# Designing a minibinder for a Methanoregulaceae NTPase

The target is an NTPase from Methanoregulaceae.

Target sequence: MDPAESGMNILITGAPGCGKTTLIENVARELAGVPLAGFVTREIRDAGERSGFALVSFCGRKGILAHVSMKSHWRVGKFGVDVPGFEAFLQELRLADARLVIIDEIGKMECLSPLFRMRVTEVLDGPWVLLATIALRGTPFIEVVKARRDVEVFLLDRRNQEKVAGDVTLKVRGALGITGRGS

Starting binder: SEAERAFDEARREFARNYVLNQEAFDRAARAGVNYDRIRDPDEEESRRLQRRVFEARRRYKSQ

Co-folded model of the target and the binder:
Amino acid sequence: MDPAESGMNILITGAPGCGKTTLIENVARELAGVPLAGFVTREIRDAGERSGFALVSFCGRKGILAHVSMKSHWRVGKFGVDVPGFEAFLQELRLADARLVIIDEIGKMECLSPLFRMRVTEVLDGPWVLLATIALRGTPFIEVVKARRDVEVFLLDRRNQEKVAGDVTLKVRGALGITGRGS
Amino acid sequence: SEAERAFDEARREFARNYVLNQEAFDRAARAGVNYDRIRDPDEEESRRLQRRVFEARRRYKSQ
Repeated sequence: MDPAESGMNILITGAPGCGKTTLIENVARELAGVPLAGFVTREIRDAGERSGFALVSFCGRKGILAHVSMKSHWRVGKFGVDVPGFEAFLQELRLADARLVIIDEIGKMECLSPLFRMRVTEVLDGPWVLLATIALRGTPFIEVVKARRDVEVFLLDRRNQEKVAGDVTLKVRGALGITGRGS
Repeated sequence: SEAERAFDEARREFARNYVLNQEAFDRAARAGVNYDRIRDPDEEESRRLQRRVFEARRRYKSQ
């Protein structure tokens, strides 16, 4: 009897553009019956160029994390980051009934928000299974998260995508107590 | 175990450095400094501590 076994922290890191979001979305799809909370980040493109980043929660809420046209004193590269809007978006996530929390991404822009850092810490310390993407390099918070004793970090690159996806899916299913007999 | 103690020691030292670095990042960000311009107060020390944690973690996890 070990209810602490139901909490697990799985982090996927890798260079930008290596397929982290695709992997996360594929795993989420394979676990479609599981009570799930959190969000993913998607590119906003304009004339073929990246112009910003959108947020989509698993309960269907949408927001804008950052944009080249965003008027904000929080900036990363050419992007203004809407920290207040991101914090409002985070307040609407419904964690209480979830068993799996998906966060894409624990990254430079998101970590400008103290509320986000607090919520990530709560999930890491809590009973949920966490599946998150995390920046390869980043803020001091990002590095502390990757150094935790209770996290497992997978490095994703172009050579290991299928293996990592399989390994992660198995670990998440095991942590959730889902043992498939095949269909 | 010896690997576990080494990992915990490396993590504690890294955590002390993290407090200072996170405070510096937060101050700069609130003042409107672009993330790309925020500097680690002591980049050499931070890299040393990070590598030490990484190596200690690898040894601990390989048992």

All structures and binding outcomes here come from computational prediction, not measurement.

## The binder's first helix and its surroundings

Q: What happens with Q22E and D26E, both in the binder's first helix?

A: Predicted affinity decreases. Q22 lay against target R117 and hydrogen-bonded to the F141 backbone, while D26 formed a salt bridge with R117. Glutamates might seem suited to an arginine, but the mutant cannot be placed reliably, so the cause is unclear. The starting design stays.

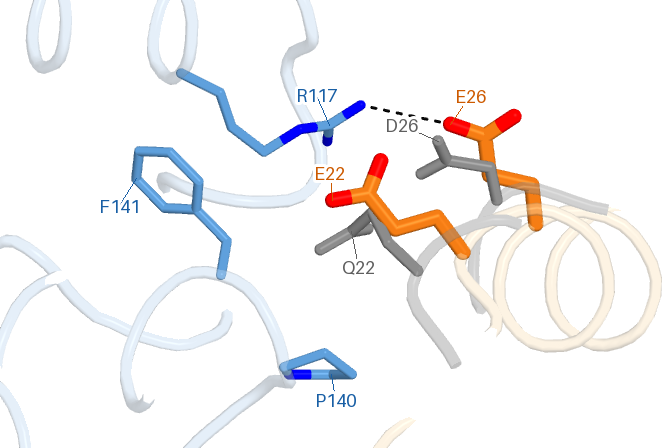
Q22E and D26E near target R117, P140 and F141, with old side chains gray, new ones orange and target residues blue. Here and below, any dashes link polar atoms that lie close in one sampled model; the description keeps to bonds found in a majority of the models.

Q: How do A29V in the first helix and D40Y in the loop fare?

A: Predicted affinity increases greatly. A29 only grazed the target; V29 rests on target L112 and makes a backbone hydrogen bond to H73. D40 had no lasting contact, whereas Y40 packs against target P140. Both plausibly bury more nonpolar surface, though their shares cannot be separated. Both swaps are kept.

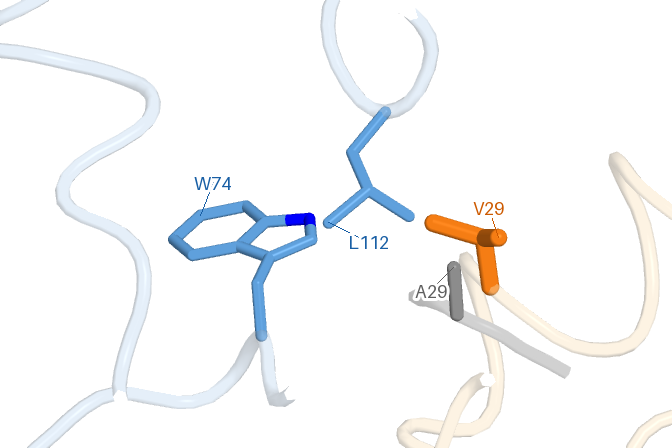
A29V beside target W74 and L112.

Q: What about F25M, together with Q50K in the second helix?

A: The pair is expected to enhance affinity. M25 keeps the phenylalanine's contacts with target L112 and T139 but loses P140. K50 lies against target E143, as Q50 did, and adds a salt bridge, which may explain the gain. This becomes the best design so far.

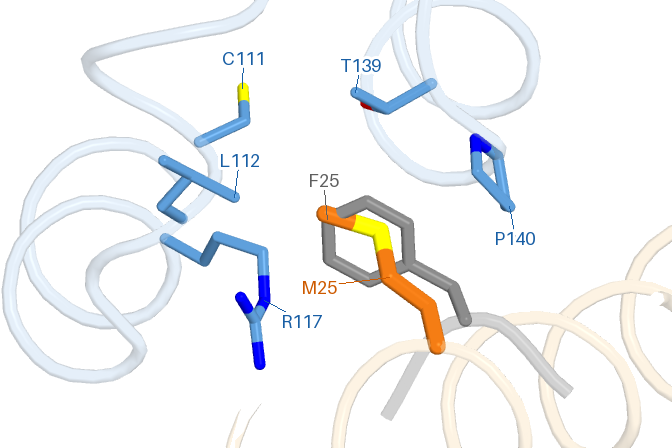
F25M among target C111, L112, R117, T139 and P140.

Q: What follows from N17S, Y18K and R30E in the first helix?

A: Predicted affinity decreases sharply. Position 17 makes no lasting contact either way, and E30 only brushes target H73. K18 gives up the tyrosine's contact with target F141 and pairs with E143, while binder K50 loses its own bridge to E143. The contacts single out no culprit, and the mutant is dropped.

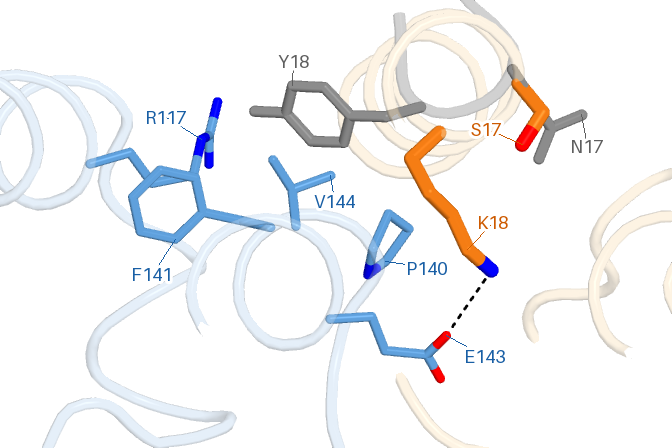
Y18K and N17S near target R117, P140, F141, E143 and V144.

Q: And if Y18K comes with A15L and M25F?

A: Predicted affinity increases. L15 reaches target V144, which alanine did not. F25 covers target C111 and P140 as well as L112 and T139. K18 again bridges to E143, this time with K50's bridge intact, so lysine here is not harmful in every setting. Broader nonpolar packing probably helps, and all three swaps carry forward.

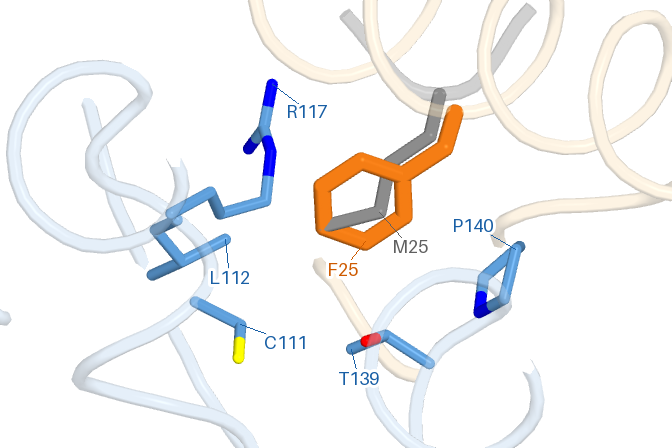
M25F among target C111, L112, R117, T139 and P140.

## The loop, the second helix and their neighbors

Q: What do L15I, the loop swap Y35R and the second-helix swap R57T do?

A: They are expected to reduce affinity greatly, and no dependable binding mode emerges. L15 touched target V144. Y35 paired its backbone with target R75 and packed against V76, K108 and T139, so arginine there might be repelled. R57 hydrogen-bonded to the backbones of target K146, R148 and V151, probably beyond threonine's reach. None is kept.

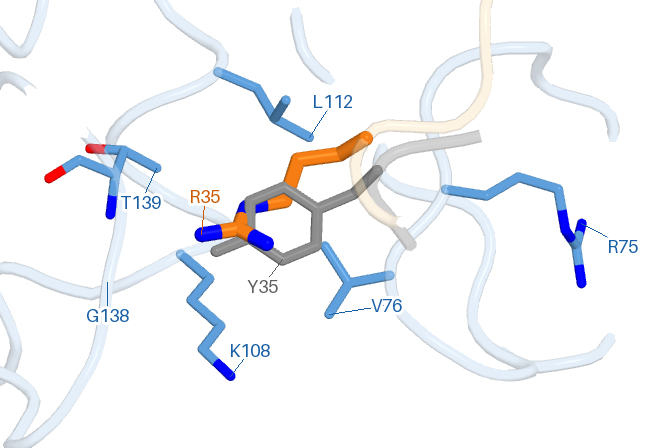
Y35R near target R75, V76, K108, L112, G138 and T139.

Q: How does the binder respond to D8W and R57N?

A: Predicted affinity decreases steeply. D8's salt bridge to target R149 and R57's backbone bonds vanish, and neither replacement finds a stable partner. The binder shifts, and its E4, Y60 and K61 also lose their bonds to R149, suggesting an interdependent polar network. The mutant is discarded.

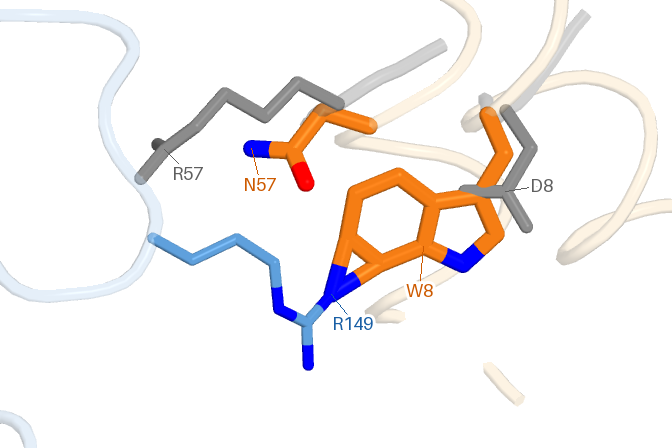
R57N and D8W near target R149, with the old binder overlaid on the new pose.

Q: What comes of D36Q in the loop, with R57K and Y60R?

A: A large decrease in predicted affinity follows, with the binder's placement uncertain. D36 had bonded to the target's G77 backbone, and Y60 to R149. Lysine keeps R57's charge but lacks its branched array of hydrogen-bond donors, while R60 might repel target R149. These swaps are set aside.

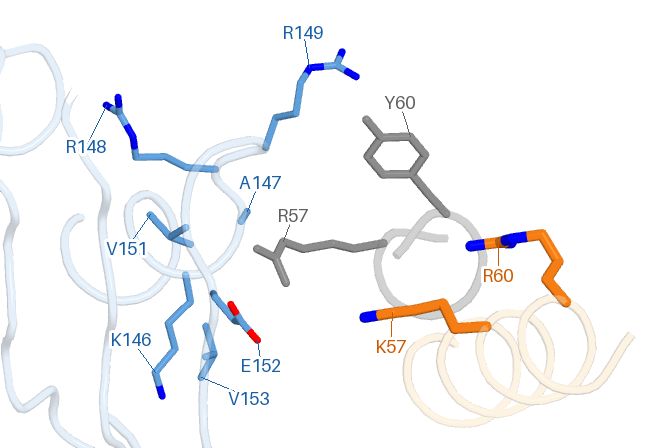
R57K and Y60R by target K146 to V153, with the mutant overlaid on the earlier pose.

Q: Back in the first helix, what about F14E, F25V and V29D?

A: These are expected to reduce affinity severely and yield no credible complex. F14 covered target E143, V144 and A147, while F25 and V29 shared L112. Shrinking one nonpolar side chain and charging two others probably undoes that packing. The best design so far stands.

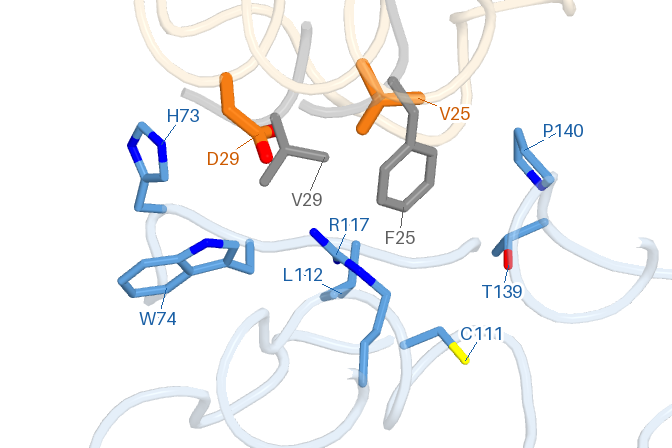
F25V and V29D near target H73, W74, L112 and P140, with the mutant overlaid on the earlier pose.

Q: How do R57L and K61R, late in the second helix, perform?

A: Predicted affinity decreases greatly, and the binder finds no convincing position. Leucine's side chain cannot supply R57's hydrogen bonds. K61 had bonded to the target's R149 backbone, which arginine could in principle do too, making R57L the likelier cause. Neither is retained.

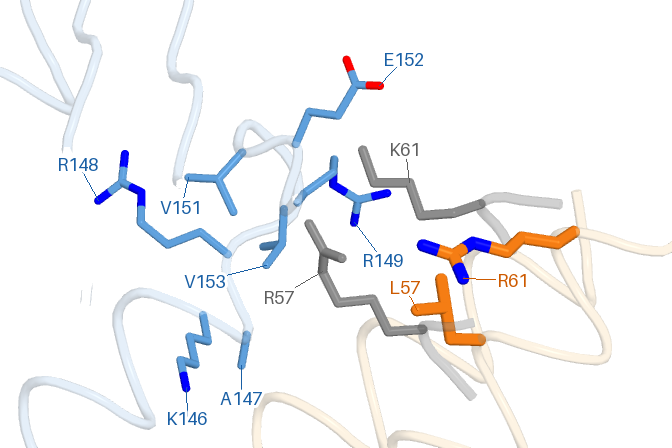
R57L and K61R by target K146 to V153, with the mutant overlaid on the earlier pose.

## Packing and charge along both helices

Q: What is the effect of F25I, D36E and, in the second helix, F54I?

A: Predicted affinity decreases substantially. Of F25's four target partners, I25 keeps only P140, and I54 loses F54's contacts with K146 and A147. E36 gains a salt bridge to target K108, apparently too little to offset the lost aromatic packing. The mutant is dropped.

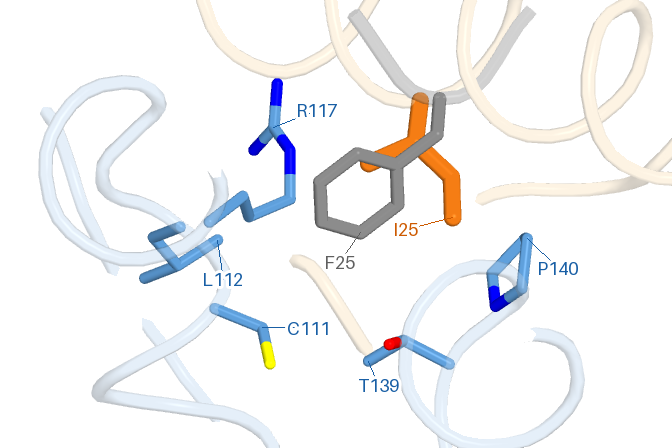
F25I among target C111, L112, R117, T139 and P140.

Q: What if D26E is paired with V29A?

A: The pair is expected to reduce affinity greatly. Although still acidic, E26 merely grazes target R117, suggesting that aspartate's length suits the salt bridge. A29 loses valine's hold on target H73 and L112, and binder K18 loses its bridge to E143. Neither swap is adopted.

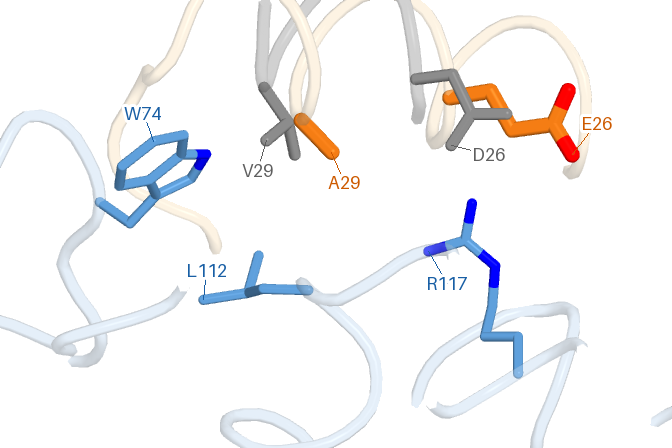
V29A and D26E near target W74, L112 and R117.

Q: How do K18Y, F25H and D26Q turn out?

A: Again, predicted affinity decreases steeply. Y18 still touches target P140 and V144, but the salt bridges from position 18 to E143 and from 26 to R117 disappear. The smaller, more polar H25 loses target C111 and L112. All three losses may contribute, and the mutant is left behind.

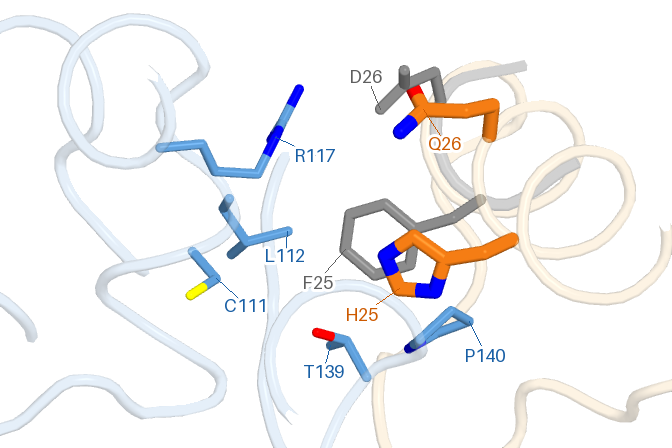
F25H and D26Q near target C111, L112, R117, T139 and P140.

Q: What happens when Q22L accompanies F54I?

A: The expected result is much lower affinity. L22 packs against target P140, F141 and V144, where glutamine made little contact. However, I54 again leaves target K146 and A147, and binder V29 and R30 lose their backbone bonds to H73. F54I is a suspect, though never tested alone. Neither swap stays.

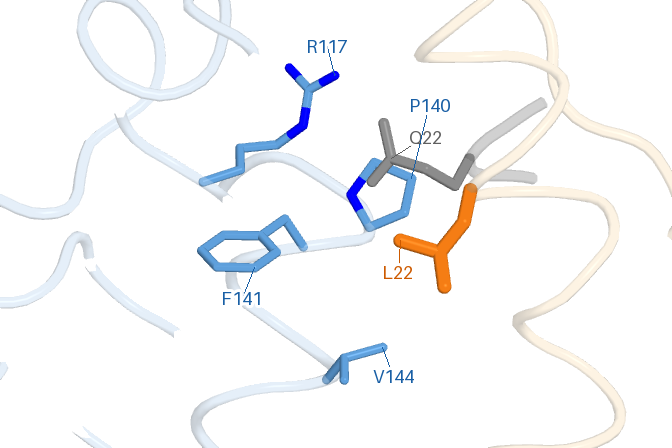
Q22L near target R117, P140, F141 and V144.

Q: What do L15K and R57G bring?

A: They bring a large decrease in predicted affinity and no trustworthy pose. K15 would put a charge where leucine met the target's nonpolar V144. Glycine removes R57's hydrogen-bonding side chain and may loosen the helix. The mutant is discarded.

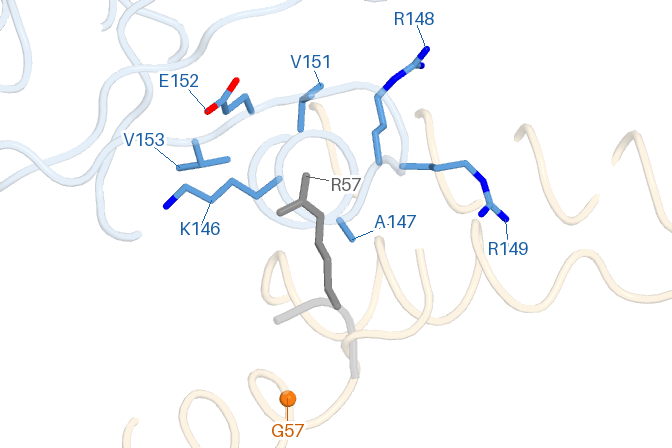
R57G by target K146 to V153, with the mutant overlaid on the earlier pose.

## The whole interface

The best design overall carries A15L, Y18K, A29V, D40Y and Q50K, with F25 restored. Its modelled interface is confident, and its predicted affinity is far above that of the start.

Final binder: SEAERAFDEARREFLRNKVLNQEAFDRAVRAGVNYDRIRYPDEEESRRLKRRVFEARRRYKSQ

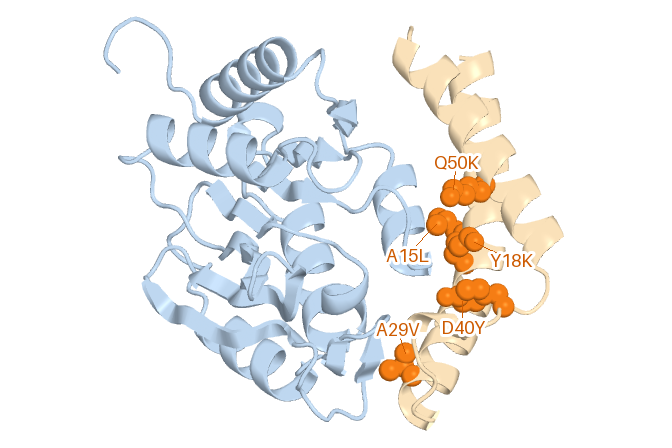
The final complex, with the target pale blue, the binder pale orange and side chains that differ from the start as orange spheres.

Because swaps always came in groups, each residue's role is an inference. The predictions favor broad nonpolar cover: binder F25 and V29 on target L112, F14 and L15 on V144, Y40 on P140, F54 on K146 and A147, and Y35 against V76, K108 and T139.

Around that packing, they favor matched charges: binder K18 and K50 at target E143, D26 at R117, and E4 and D8 at R149. They also favor arginine at binder position 57, bonding to the target's backbone; every mutant replacing it, even with lysine, has far lower predicted affinity.

The predictions argue against burying charge on the nonpolar patches, trading F25 or F54 for short branched side chains, and lengthening or neutralizing D26.